# Mutating a minibinder against a bulb-type lectin domain

An arginine ends the target chain, offering a positive charge to pair with and a long side chain to lean on. It belongs to a bulb-type lectin domain-containing protein from Hymenobacter montanus, at a site built mostly of strands and loops.

Target sequence: MKSTLKFSLFTALLSLGLAGCSKEEAPTPKAPSAATTTADTNGENRLRVGERLTTNQFLQSPNGQYRLVMQSDGNLVIYRLADLSARWSSRTAGTPGAFCTMQGDGNFVVYAPNGRPRASTGARTGFRNDHYAFLADNGTLFLAIAGYGVVAVNR

The 69-residue starting minibinder: MLRKIGTFKWESEDGTRSIIYEAYVDKDEDGNYIVYYKGIEGNIKDLSEKELMEIYIEVNEYYDENLEQ

All structures and outcomes here are computed, so experiments might show something different.

The binder's third strand pairs with the target backbone at V150 and A152, while its helix reaches from target R46 across F134 and F142 to that arginine, R155. Each design mutates the best one so far, called the incumbent, and mutations carry forward only when a design replaces it.

## L52M/Y56L

What does L52M/Y56L in the binder's helix do? It is predicted to impair binding. Binder L52 rests on target F134 and V150, while binder Y56 lies against target F142, A152 and R155 and hydrogen-bonds to R87 and T140. The variant has no reliable pose, so neither mutation can be singled out.

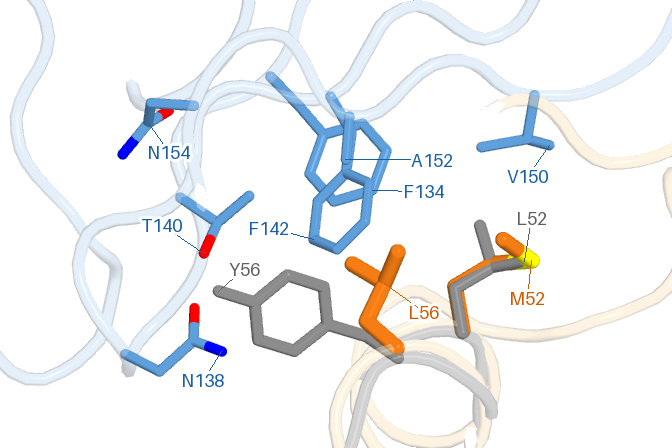
Y56L/L52M is overlaid on the earlier pose, with old side chains gray, new ones orange, and target residues including F134, F142 and V150 blue. In every panel, a dashed line is a polar contact in that particular model; the text counts only contacts that most of the models share.

## N32D/Y33F

How does N32D/Y33F in the third strand fare? Computed binding is about unchanged, and the incumbent stays. Binder N32 only grazes target R91, whereas D32 forms a salt bridge with it, as does binder D30 in the shifted pose. Binder F33 leans on target R155 just as tyrosine does. The added charge pairing brings no evident net gain.

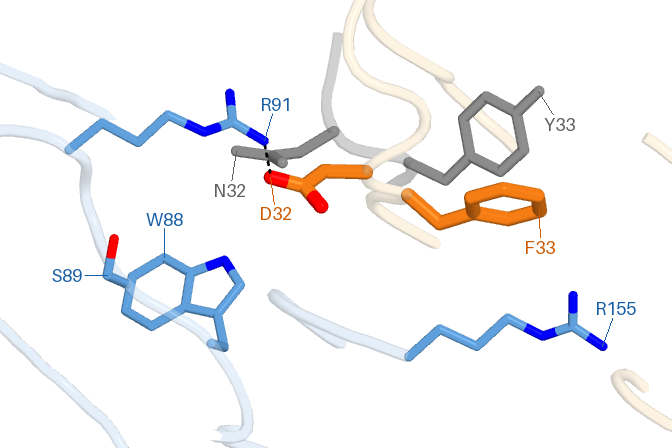
N32D/Y33F is shown with target W88, S89, R91 and R155.

## K38R/K45N/E54D

What follows from K38R/K45N/E54D, spread over strand, loop and helix? The design is predicted to bind far better and becomes the incumbent.

Binder K38 has no lasting contact, but R38 lies against target Y148 and hydrogen-bonds to its backbone. Binder K45 reaches target A146 and the D130 backbone, whereas the shorter N45 settles against target G149 and bonds to its backbone. Glycine leaves the main chain accessible, which may suit a small amide. Binder position 54 has no persistent contact either way. The pose also shifts, pairing binder D30 with target R91 in a salt bridge. No single mutation can claim the gain.

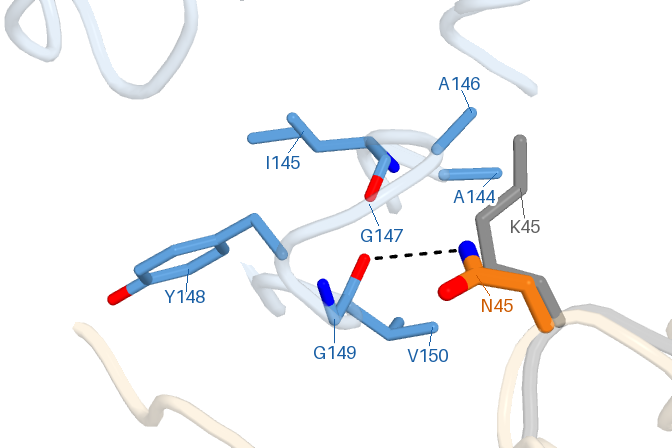
K45N is shown beside target residues A144 through V150.

## D28N/R38K

Does D28N/R38K make a difference? It scores about level with the incumbent, which stays. Position 28, in the binder's second strand, only brushes the target in either form. Binder K38 still touches target Y148 but loses the backbone bond, and binder D30 loses its salt bridge. Both interactions therefore seem dispensable, hinting that K45N matters more in the preceding gain.

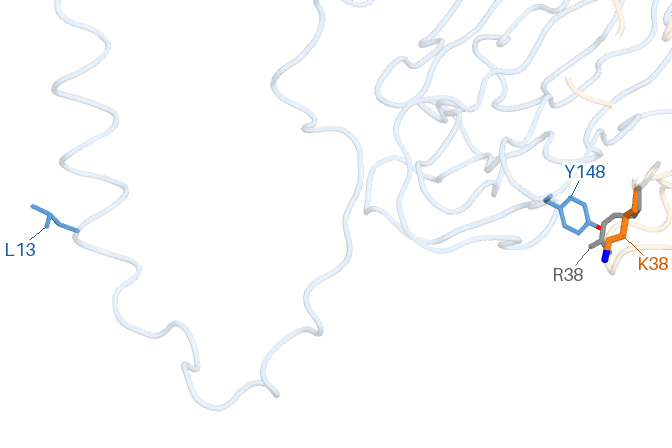
R38K is shown with target L13 and Y148.

## D28W/I44N

What happens with D28W/I44N? Computed binding goes down sharply. Binder W28 finds no stable partner. In the binder's loop, I44 rests on target G149, but polar N44 lets go. The pose shifts, and binder R38 and N45 lose their bonds to the target backbone. Isoleucine may brace this loop, although the bulky tryptophan could also be responsible.

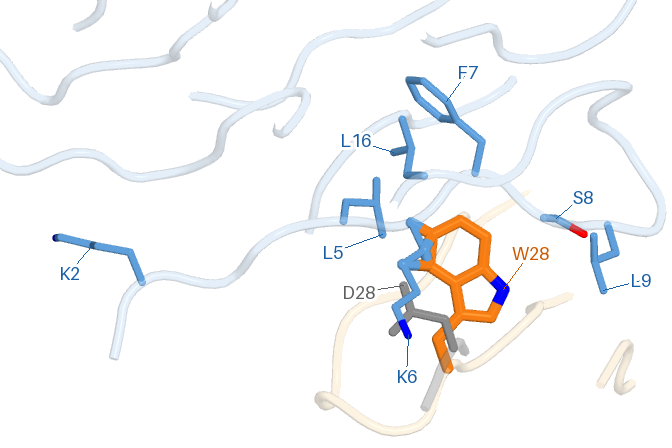
D28W is shown with target residues including K6, F7 and L9.

## N45I/M53N/Y63D

Where does N45I/M53N/Y63D land? It scores far below the incumbent. Beforehand, binder N45 bonds to target G149, binder M53 covers target A136 through N138, and binder Y63 leans on target R155. Isoleucine cannot make side-chain hydrogen bonds, and the helix mutations remove nonpolar surface, but without a dependable pose these remain possible causes only.

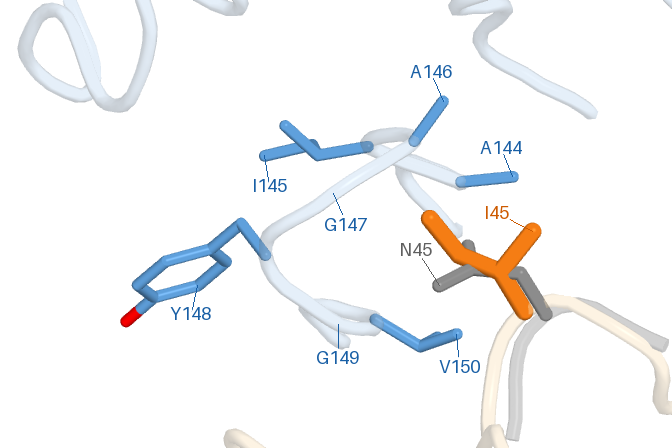
N45I is overlaid on the earlier pose beside target A144 through V150.

## N45H/E49D/D64A

How does binding respond to N45H/E49D/D64A? The design is predicted to bind far worse. Binder H45 bonds to the backbone of target I145 instead of G149. In the helix, D49 keeps glutamate's hydrogen bond to target N45 and salt bridge to target R46, while A64 gives up the bridge to target R155. The pose moves, separating binder R38 from target Y148 and binder I44 from target G149. Accommodating a larger ring and a shorter acid may pull the interface out of alignment.

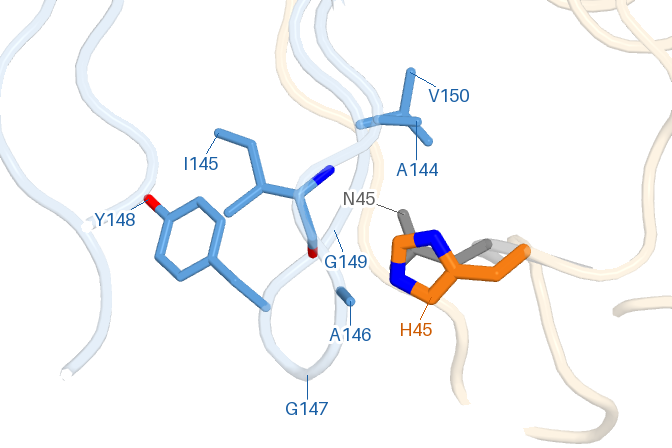
N45H is shown with the target segment containing I145 and G149.

## R38H/E49A

What comes of R38H/E49A? It is predicted to impair binding greatly. Binder H38 keeps the backbone bond to target Y148 but no longer rests against that residue. Binder A49 still touches target F134, yet has no carboxylate for target N45 and R46. As the pose shifts, binder Y56 loses its bonds to target R87 and T140. The missing acid is a plausible cause, though it is not tested alone.

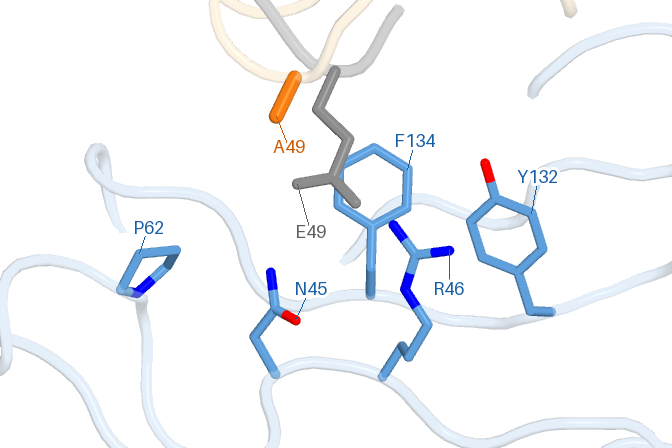
E49A is shown with target N45, R46, Y132 and F134.

## V35L/Y37M/E49K

How does V35L/Y37M/E49K compare? It scores far below the incumbent and cannot be placed with confidence. Binder V35 and Y37 pair with target A152 and V150 through backbone atoms, which the replacements retain in principle. E49K puts a positive charge where the binder meets target R46, so repulsion is a reasonable suspect.

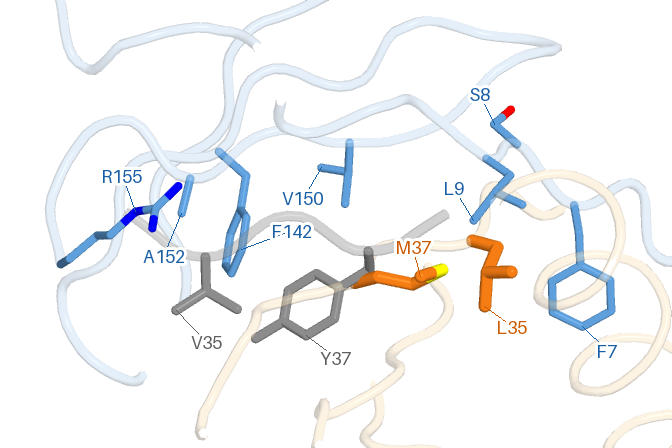
Y37M/V35L is shown with target residues including F142, V150, A152 and R155.

## Y37H/E49D

What is the effect of Y37H/E49D? Computed binding goes down steeply, and no trustworthy pose emerges. Histidine offers target V150 a smaller, more polar ring than binder Y37 does, while aspartate shortens the reach toward target R46. Both designs containing E49D fare badly, suggesting that length matters as well as charge, though each has other mutations.

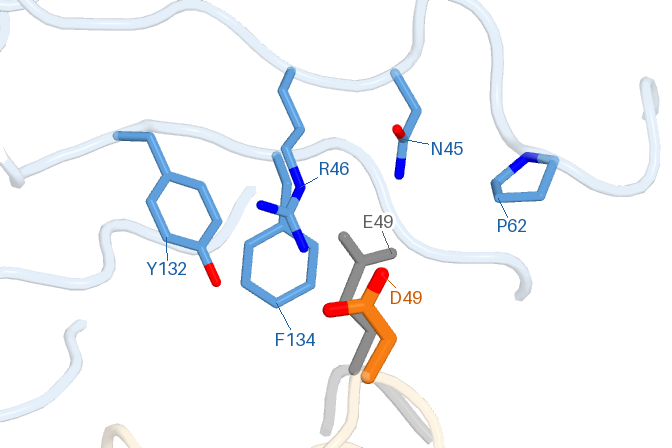
E49D is overlaid on the earlier pose near target N45, R46 and F134.

## E29Q/D64N

What if E29Q/D64N turns two acids into amides? Predicted binding hardly moves, and the incumbent remains. Binder loop position 29 has no regular partner before or after. Binder N64 loses the salt bridge to target R155, and the bridge from binder D30 to target R91 also goes. These charge pairs appear to contribute little.

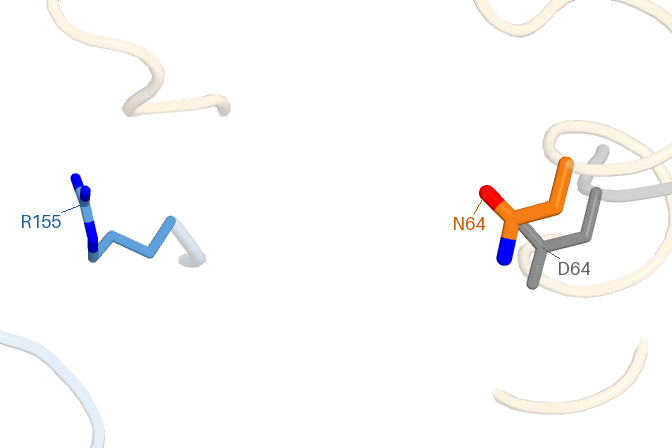
D64N is shown with target R155.

## Y37M/M53Q

How does Y37M/M53Q turn out? It is predicted to improve binding and becomes the incumbent. Binder M37 preserves both backbone pairing and side-chain contact with target V150. Where binder M53 merely rests on a target loop, Q53 hydrogen-bonds to the backbone of target D137 and N138, so an amide may suit that polar surface better.

Elsewhere, binder Y36 takes over from R38 in bonding to target Y148, binder I44 reaches target V150, and binder Y56 bonds to the target N154 backbone. The credit cannot be divided, but tolerance of M37 here points toward E49K or V35L in the earlier loss.

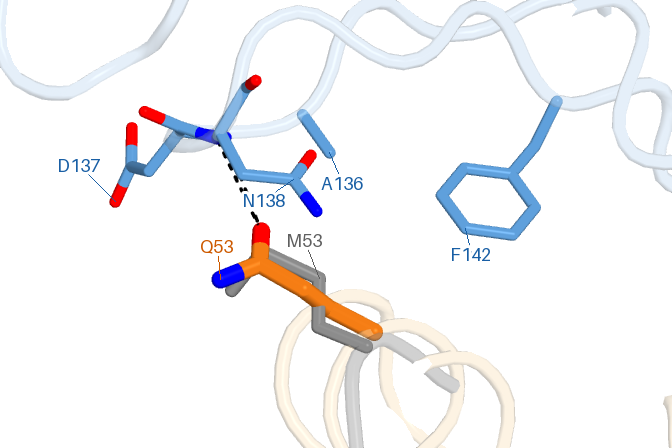
M53Q is shown with target A136, D137, N138 and F142.

## I34V/Y56M

Does I34V/Y56M change the picture? It scores about the same as the incumbent and is not kept. Binder strand position 34 trades target F10 for V153. Binder M56 loses tyrosine's bond to target N154 but still covers target F142 and A152, suggesting that nonpolar contact matters more here than the hydroxyl.

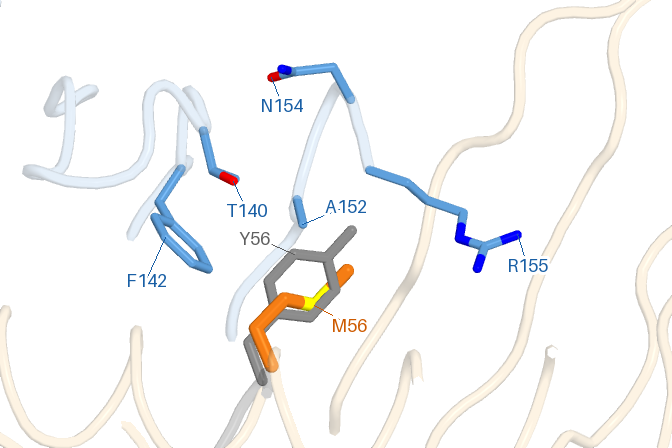
Y56M is shown with target T140, F142, A152, N154 and R155.

## N45W/Y56K/D64Y

What does N45W/Y56K/D64Y bring? The design is predicted to bind far worse. Its pose is uncertain, so any explanation rests on the incumbent's contacts. Tryptophan may crowd the space beside target G149, lysine brings charge to nonpolar target F142 and A152, and tyrosine cannot form the salt bridge to target R155. Given the D64N result, the first two seem likelier causes.

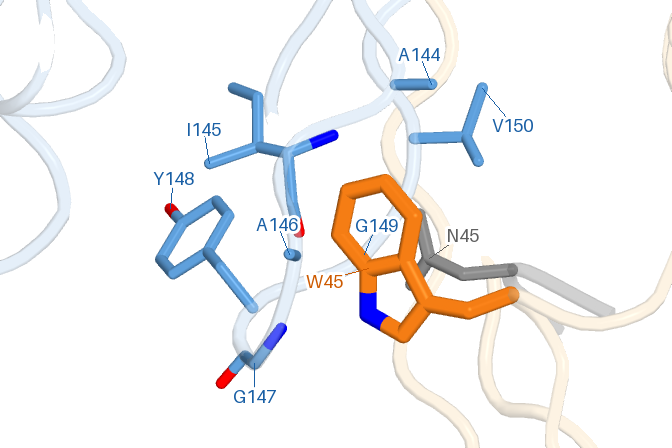
N45W is overlaid on the earlier pose beside target A144 through V150.

## Y36M/N60E

Where does Y36M/N60E stand? It scores below the incumbent. On the binder's strand, M36 touches target Y148 and V151 but lacks tyrosine's bond to the Y148 backbone. On the helix, E60 turns a simple contact with target R155 into a salt bridge, while binder Y56 loses hold of target N154 and R155. The new charge pair apparently does not offset these losses.

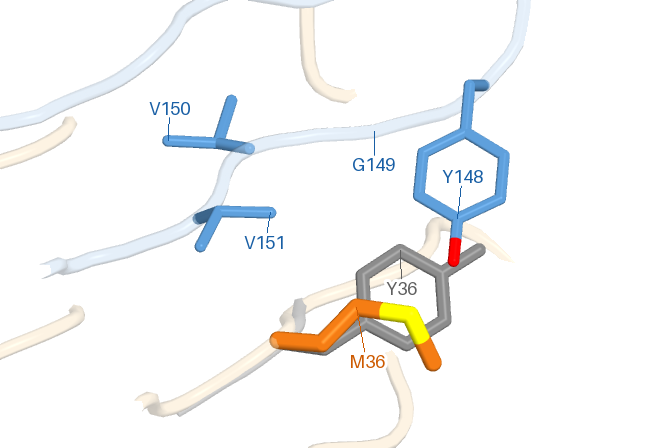
Y36M is shown with target Y148 through V151.

## I34F/I44T/E49F

What results from I34F/I44T/E49F? Computed binding goes down a long way. Binder F34 meets target T121 and V153 in place of F10, and binder T44 only skims target G149 and V150. Binder F49 contacts target F134 but forfeits the polar links to target N45 and R46. In the shifted pose, binder Y36 and N45 lose their bonds to the target backbone. The changes at 44 and 49 both echo earlier losses, and either could contribute.

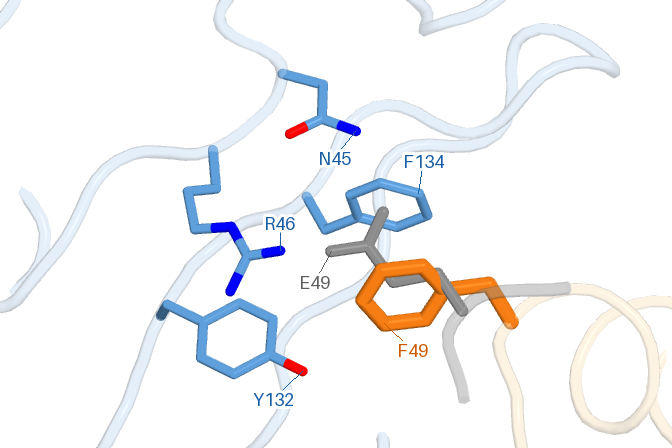
E49F is shown with target N45, R46, Y132 and F134.

## K38R/K45N/E54D with Y37M/M53Q

The best design combines these five mutations. It has a confidently modelled interface and is predicted to bind far better than the start.

Its sequence: MLRKIGTFKWESEDGTRSIIYEAYVDKDEDGNYIVYMRGIEGNINDLSEKELQDIYIEVNEYYDENLEQ

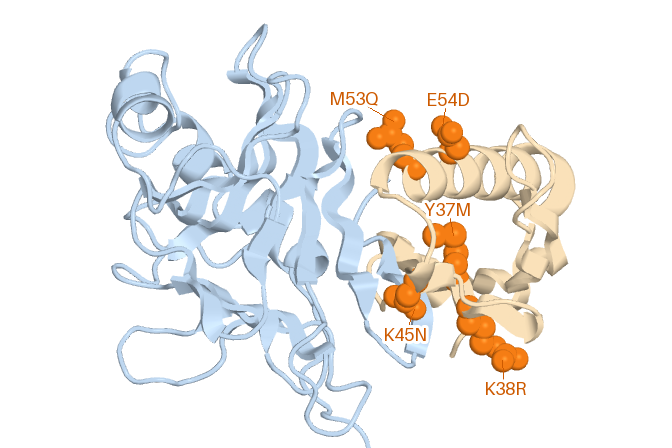
The whole final complex shows the target in pale blue and the binder in pale orange, with side chains that differ from the start as orange spheres.

The predictions favor a binder strand whose positions 35 and 37 pair with target A152 and V150, with methionine or tyrosine at 37 and tyrosine at 36 beside target Y148. In the binder's loop, they favor hydrophobic I44 and the small amide of N45 against target G149. Along the helix, they favor glutamate at 49 for target N45 and R46, leucine at 52 against target F134, glutamine at 53 for the target D137 and N138 backbone, and tyrosine or methionine at 56 over target F142 and A152.

Salt bridges to target R91 and R155 appear optional. The predictions disfavor designs with a polar residue at binder position 44, a bulky or nonpolar one at 45, a positive charge at 56, or any tested replacement of E49. Because every design changes several residues, each of these preferences is an inference.